User: The surface this binder covers is a patch of helices, strands and loops, rich in lysine and arginine, on the ribonuclease P protein component from the Terrabacteria group.

The target sequence is: MNKQYRVKRNEDIEAILKKKDSYSNKYFVVYKKENHEANNFRYAISVGKKIGNAVIRNKVKRQLRSAIDSILLPTSKMDVFVVAKKSILDISYAEMVKQLIYMFNKLNIENKGAKL

The starting minibinder is: QEEEEELSEDEREIIENLLDYGEEYDEALAKGNLRKLAELLIELEQAYYQVRAMPLSEEERRRVRETFREYRELRRLAEEDPEFRRAYEEALEQ

The two are predicted to dock like this:
């Protein structure tokens, strides 16, 4: 787990949401907020109760963390909040990564998948 | 003013996904499962701040407060019980 890339304070999550700078598709909503105080990319994930039981929610969180960790650029000064939708259960990990790259590109969030 | 911000479709979905932790809370409490209760506190705290970011009507705010009773009880437990507080702090470190 790359804790250095985690948004730690819930007040910072609230601030990302209040910025209302987001894009959504069938699988998740991605919010962003430029941060000028951190020297690195930070993110947080929400997998709500309606998605499934605790085992399912923890599995989805692990998958999303792994997917984001694989595409983030550490020096990007961006706070990102990813909210899972129910349909995320219907796709593979590989497809999840592809969809996150697409979403990051739509929001102009720098990422390792920018070759697409 | 009458031009209230309304919840977007995404905001409504976020709120709907965050409600109804009561069964998991009751089960963990009955078993004395401090690790599960600590994990629930982390989830409920994040959910509380997500909902706080939303443009809720007064009625919606009241409903949210009722829904987050478990969060308030777990926060109090973390303040009053050193063993639970330690479990919560350990869960945050993961």
């Amino acid at each position: 787990m790359n804790k250095q890339y985690r948004v730690k304070r819930n007040e910072d999550i609230e601030a990302i949401l209040k910025k209302k700078d987001s894009y959504s598709n069938k699988y998740f909503v991605v919010y962003k907020k430029e941060n000028h105080e951190a020297n690195n990319f930070r993110y947080a994930i929400s997998v709500g109760k309606k998605i499934g039981n605790a085992v399912i929610r923890n599995k989805v969180k692990r998958q999303l963390r792994s997917a984001i960790d694989s595409i983030l650029l550490p020096t990007s000064k961006m706070d990102v909040f990813v909210v899972a939708k129910k349909s995320i259960l219907d796709i593979s990990y590989a497809e999840m990564v592809k969809q996150l790259i697409y979403m990051f590109n739509k929001l102009n969030i720098e990422n390792k998948g920018a070759k697409l | 003013q009458e031009e209230e911000e309304e919840l977007s479709e995404d905001e409504r979905e976020i709120i709907e996904n965050l409600l109804d932790y009561g069964e998991e809370y009751d089960e963990a409490l009955a078993k004395g499962n401090l690790r599960k209760l600590a994990e629930l506190l982390i989830e409920l705290e994040q959910a509380y701040y997500q909902v706080r970011a939303m443009p809720l009507s007064e009625e919606e705010r009241r409903r949210v407060r009722e829904t987050f009773r478990e969060y308030r009880e777990l926060r109090r437990l973390a303040e009053e019980d050193p063993e639970f507080r330690r479990a919560y702090e350990e869960a945050l470190e993961q």

How does the binder sit there?

Expert: Its first three helices make most of the contacts. Helix 1 lies against the target's strands and the loop around Lys49, helix 2 adds to that edge, and helix 3 runs from the target's Asn10–Leu17 stretch across to Arg57 and Lys61. All structures and outcomes here are computed, so each verdict reflects how a model rates the interface, with no experiment behind it.

User: What does the mutation Q50M in binder helix 3 do?

Expert: It ranks better and becomes the working design. Gln50 lies against the target's Leu17 and Phe81 and hydrogen-bonds to Ser46. Methionine gives up that bond but nestles against the same residues, and binder Gln46 now reaches Phe81 too. A flexible nonpolar chain probably suits this greasy patch better than an amide.

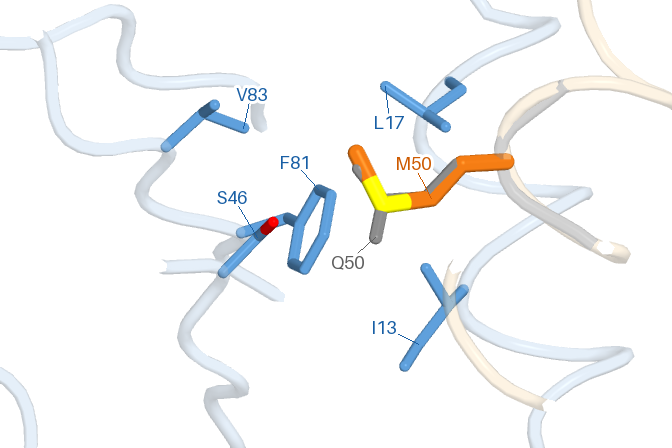
Q50M beside target Leu17, Ser46 and Phe81, with the old side chain gray, the new one orange and target residues blue. Each close-up shows one of several predicted models, with close polar atoms joined by dashes; some don't hold up in repeat predictions, and the text doesn't count them.

User: And E39T, earlier in that helix?

Expert: Predicted affinity is essentially unchanged, so it is not kept. Glu39 only grazes the target's Asn58 and threonine finds no lasting partner, so little seems to be at stake.

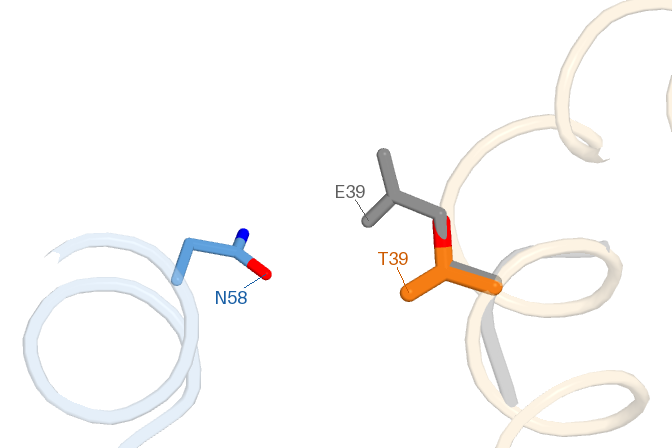
E39T near target Asn58.

User: What about E13M, N17V, E43N and Y49H together?

Expert: This variant ranks far worse. In the working design, Glu13 pairs with target Lys85, Asn17 makes backbone hydrogen bonds with Lys49 and Lys50, Glu43 pairs with Arg57 and Lys61, and Tyr49 covers Asn10, Glu11 and Glu14. The variant cannot be placed reliably on the target, and no single mutation can be blamed.

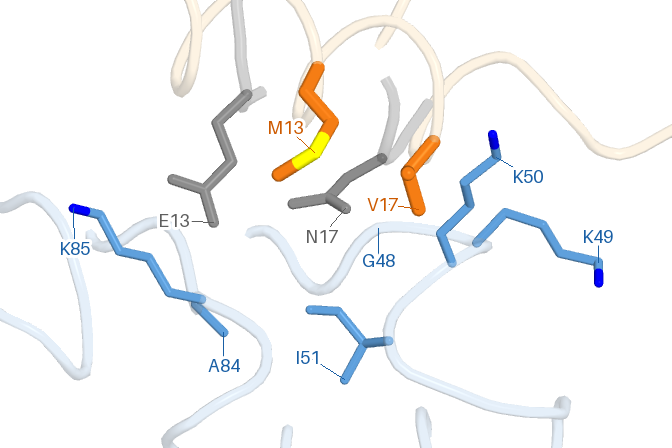
N17V and E13M, laid onto the earlier design's pose, near target Gly48, Lys49, Lys50 and Lys85.

User: How do D20L and V64L fare?

Expert: Predicted affinity decreases. Binder loop residue Asp20 trades a salt bridge to target Lys50 for leucine resting on Lys49 and Lys50, while position 64 in helix 4 stays off the interface. Binder Glu13 also loses target Lys85, and Ile14 loses Tyr31. The lost charge pairs may explain the drop.

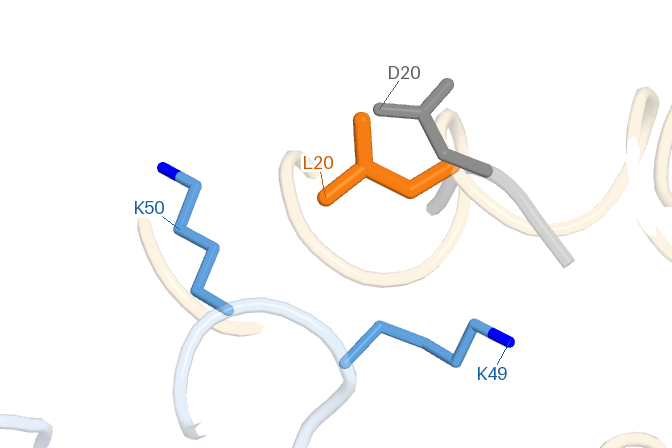
D20L beside target Lys49 and Lys50.

User: What happens with L18A, L19W, Y49L and M50V?

Expert: A much weaker binder is expected, and its docking is uncertain. Binder Leu18 and Leu19 only skim the target, whereas Tyr49 and Met50 sit firmly against it. Shrinking that pair may leave gaps, though the mutations cannot be separated.

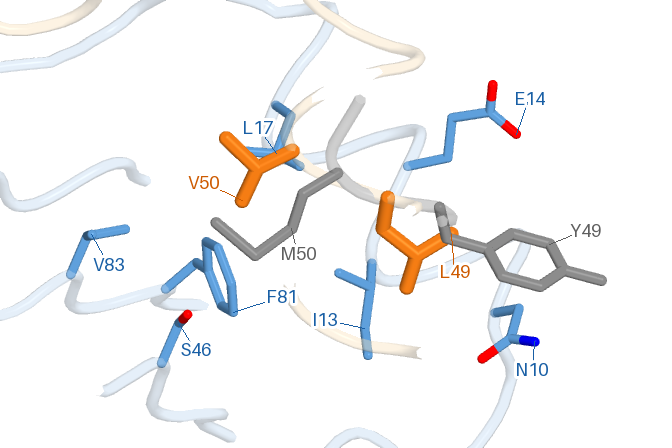
M50V and Y49L near target Asn10, Glu14, Leu17 and Phe81.

User: And L18W, E45Q, M50Q and A53G?

Expert: The set is predicted to be very harmful, leaving no trustworthy bound arrangement. Binder Leu18 and Glu45 are marginal contacts. M50Q undoes the earlier gain, and glycine removes the Ala53 methyl that meets target Glu14, Leu17 and Lys18, perhaps also loosening the helix.

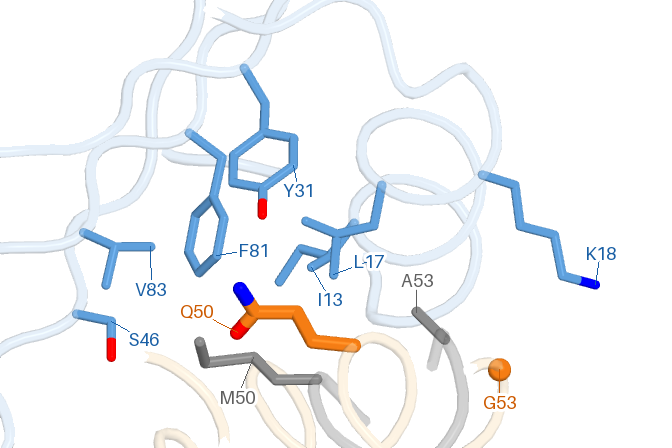
M50Q and A53G near target Leu17, Lys18 and Phe81.

User: How about E13H, Y21A, E43Q and E45W?

Expert: They rank worse. Binder His13 keeps touching target Lys85 and swaps the salt bridge for a hydrogen bond to the Ala84 backbone, while Trp45 settles on Asn10. But Ala21 in helix 2 hardly reaches Lys49, and neutral Gln43 loses the salt bridges to Arg57 and Lys61. The losses apparently outweigh the gains.

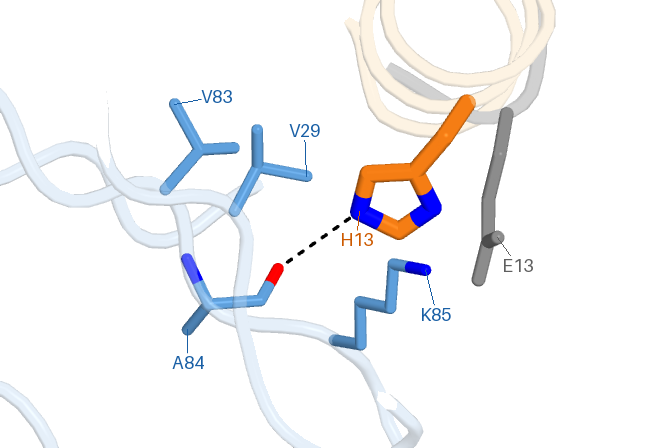
E13H beside target Ala84 and Lys85.

User: What comes of E13Y, E39T, A47G and Y71R?

Expert: Predicted affinity increases, and all four enter the working design. Binder Tyr13 lies along target Lys85 and hydrogen-bonds to the Lys86 backbone in place of the salt bridge, although Ile14 slips off the target's Tyr31. Thr39, Gly47 and Arg71 make no consistent contact. The tyrosine is a plausible contributor, but no variant isolates it.

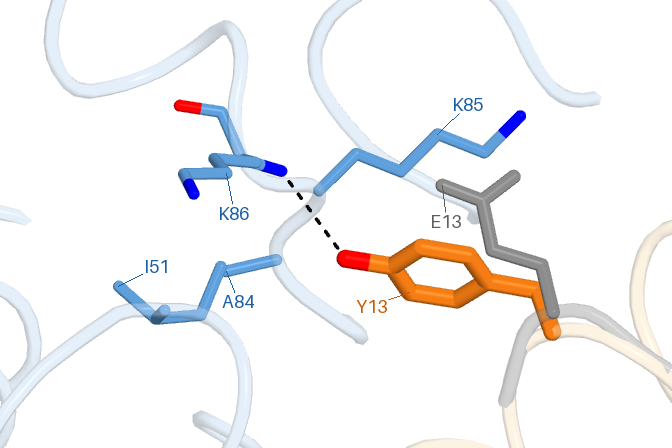
E13Y beside target Lys85 and Lys86.

User: What does E16W do in helix 1?

Expert: It is predicted to be harmless but no help, and is left out. Tryptophan leans on target Lys50, which Glu16 only brushes, so an added contact need not mean a gain.

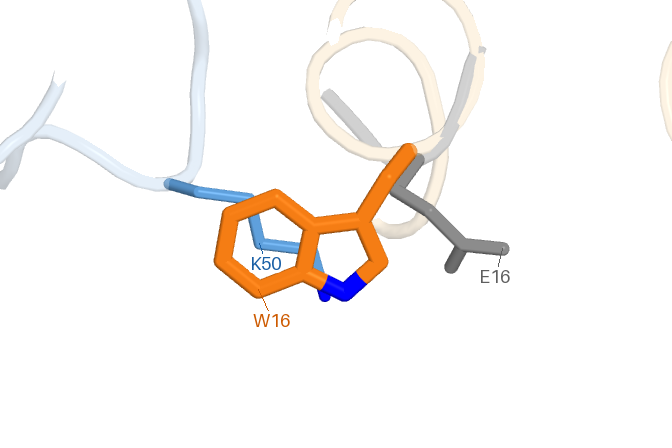
E16W beside target Lys50.

User: And E24K, Q46T, M50I and L92Y?

Expert: The combination ranks worse. Binder Glu24 pairs with target Lys49 and Arg57, whereas lysine puts a positive charge beside Arg57. Thr46 bonds to target Asn10 but gives up the glutamine's hold on Ile13, Ser46, Phe81 and the Ile45 backbone. Ile50 loses Ser46, and Tyr92 bonds to the Lys8 backbone. Repulsion and poorer packing could both contribute.

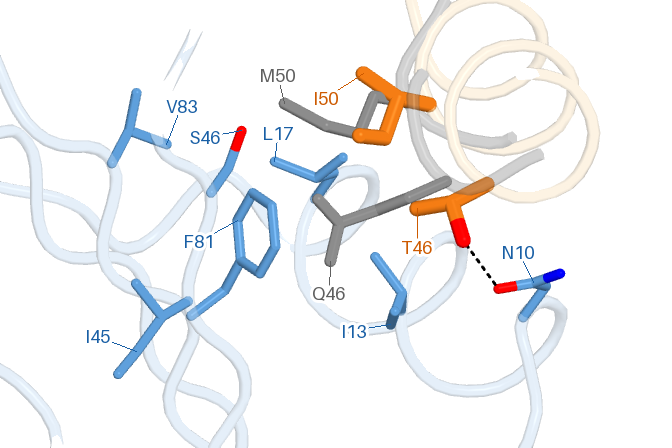
M50I and Q46T near target Asn10, Ile13, Leu17 and Phe81.

User: What about E16W, N17H, Q46N and M50F?

Expert: Predicted affinity falls sharply, and the binder's position becomes unreliable. E16W is neutral alone, so suspicion falls on the others. Binder Asn17 fits against the target's Gly48–Lys50 stretch, and Gln46 and Met50 share Phe81. A shorter amide and bulkier rings may fit these places poorly.

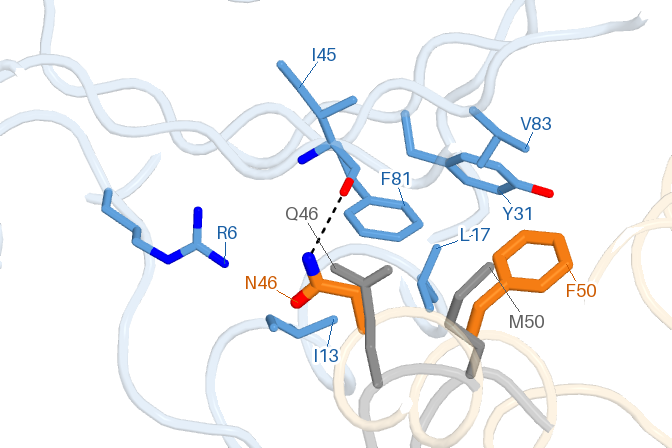
M50F and Q46N near target Ile13, Leu17, Ile45 and Phe81.

User: How does L92W in helix 5 fare?

Expert: It is expected to be a weaker binder. Leu92 hardly meets target Arg6, while tryptophan rests on Arg6 and Lys8 and gains a backbone hydrogen bond. Binder Glu16 and Asp20 gain lysine contacts, but Glu93 loses its bond to target Lys3 and Glu24 its packing on Lys49. These mixed shifts do not clearly explain the drop.

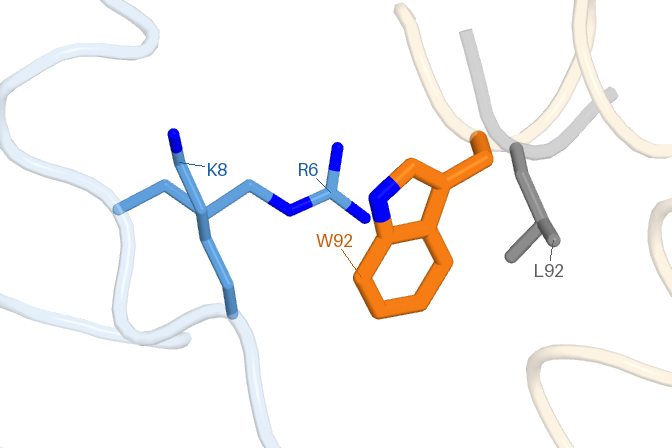
L92W beside target Arg6 and Lys8.

User: And Y49W in helix 3?

Expert: It ranks about the same, so tyrosine stays. Both rings cover target Asn10, Glu11 and Glu14, suggesting that the broad flat face matters more than the hydroxyl.

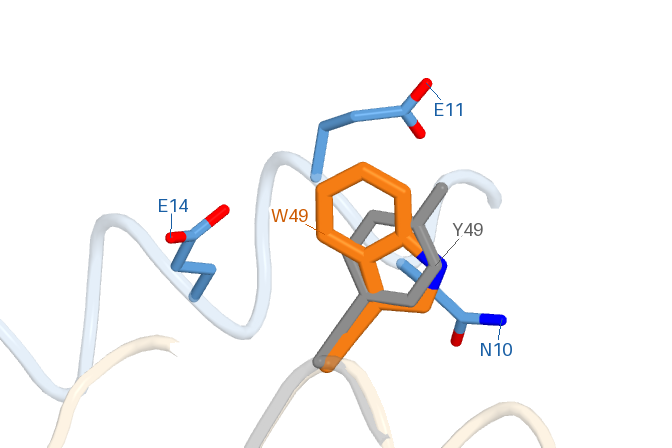
Y49W against target Asn10, Glu11 and Glu14.

User: What about Y49R?

Expert: That is predicted to be very harmful. Despite the target's nearby glutamates, arginine forms no salt bridge and touches only Asn10. Binder Gln46 also loses target Ile13, and a new bond from Tyr13 to the Ala84 backbone does not compensate. The site seems to want a large aromatic ring more than an opposite charge.

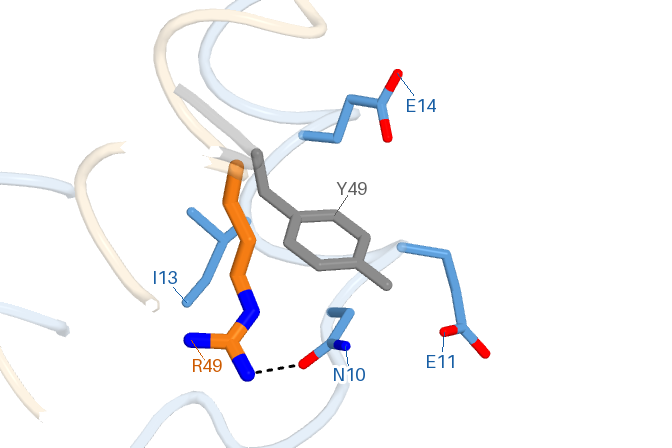
Y49R near target Asn10, Glu11, Ile13 and Glu14.

User: What do E5D, E43L, E45R and A53M do?

Expert: They rank far worse, with no dependable placement on the target. Binder Glu5 and Glu45 are peripheral. Leucine cannot replace the Glu43 salt bridges to target Arg57 and Lys61, and methionine may be too large where Ala53 meets Leu17, but their shares are unknown.

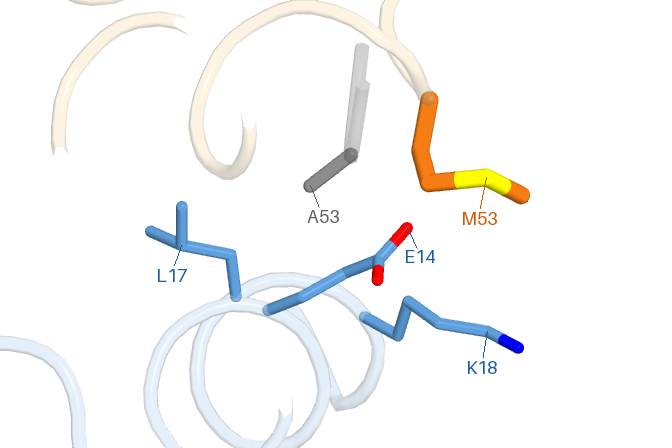
A53M near target Glu14, Leu17 and Lys18.

User: And R52N, also in helix 3?

Expert: Predicted affinity holds level, and the mutation is not adopted. Asparagine still touches target Glu14 but lacks the arginine's salt bridge. Binder Tyr49 also leaves Glu14, while Tyr13 and Glu24 gain hydrogen bonds to the target's backbone. This charge pair appears dispensable.

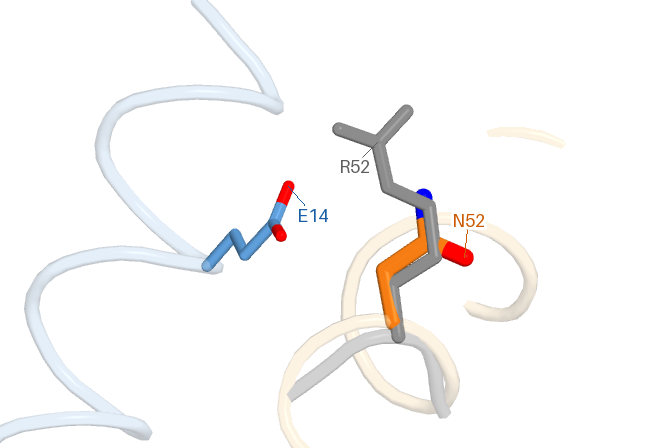
R52N beside target Glu14.

User: How about K36V with E93N?

Expert: A stronger binder is expected, and both join the working design. Val36 in helix 3 touches target Ala54, as lysine does. Asn93 keeps the backbone bond to target Lys3 without the salt bridge. Binder Glu16, Asn17 and Glu24 gain polar contacts with target Lys50, Lys49 and Ala54 respectively, while Tyr49 leaves Glu14. Removing a lysine near this basic surface may help, though neither mutation appears alone.

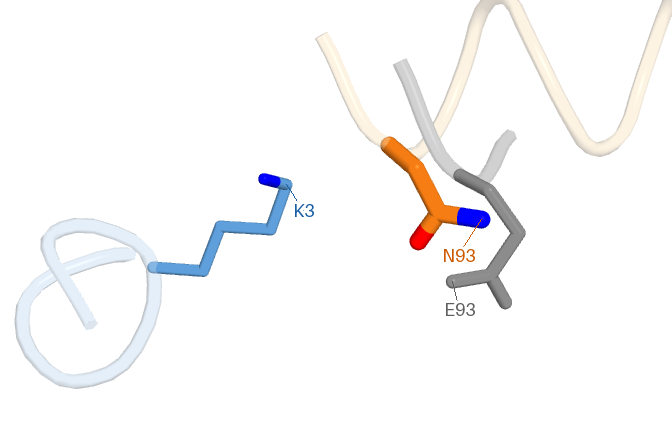
E93N beside target Lys3.

User: What does E43A do?

Expert: It ranks worse and is set aside. Binder Glu43 lies against target Arg57 and Lys61 and forms salt bridges with both, while alanine reaches neither. Binder Glu24 also loses its hold on target Lys49 and Ala54, despite new contacts from Tyr13 and Tyr21. The glutamate probably anchors this side of the interface.

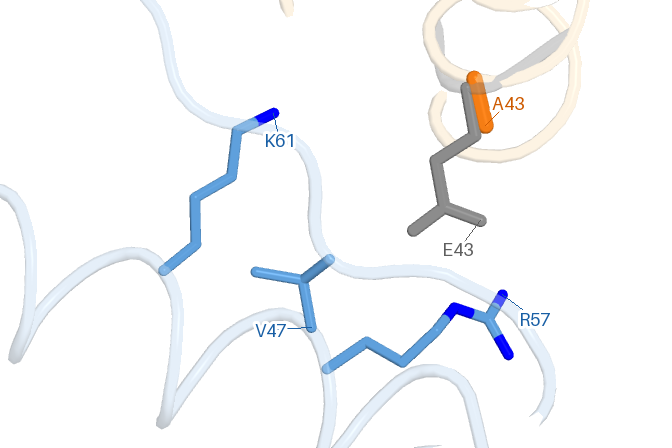
E43A near target Arg57 and Lys61.

User: Which design comes out best overall?

Expert: The one carrying E13Y, K36V, E39T, A47G, Q50M, Y71R and E93N. It ranks far better than the start, and its interface is predicted with confidence.

Its sequence is: QEEEEELSEDERYIIENLLDYGEEYDEALAKGNLRVLATLLIELEQGYYMVRAMPLSEEERRRVRETFRERRELRRLAEEDPEFRRAYEEALNQ

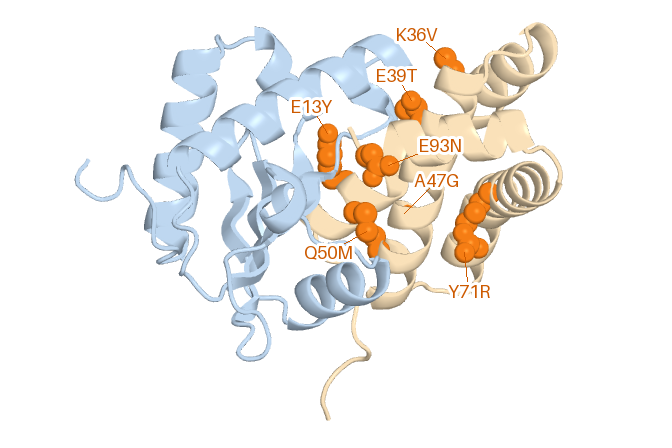
The final complex, with the target pale blue, the binder pale orange and side chains that differ from the start as orange spheres.

User: What does this target want from a binder?

Expert: The predictions favor nonpolar packing flanked by acidic side chains. Single mutations give the clearest evidence: methionine at binder position 50 against target Leu17 and Phe81, tyrosine or tryptophan at 49 over Asn10 and Glu11, and glutamate at 43 facing Arg57 and Lys61.

Combined variants suggest, less firmly, tyrosine at 13 along target Lys85, Asn17, Asp20 and Glu24 near the target's Lys49 and Lys50, a long amide at 46 reaching the Ile45 backbone, alanine at 53, and an uncharged residue at 36. Binder positions 16, 39 and 52 tolerate the substitutions tried.

The predictions argue against arginine at 49, removing the acid at 43 and tryptophan at 92. They probably also disfavor positive charge facing target Arg57, and beta-branched or aromatic replacements for binder Met50.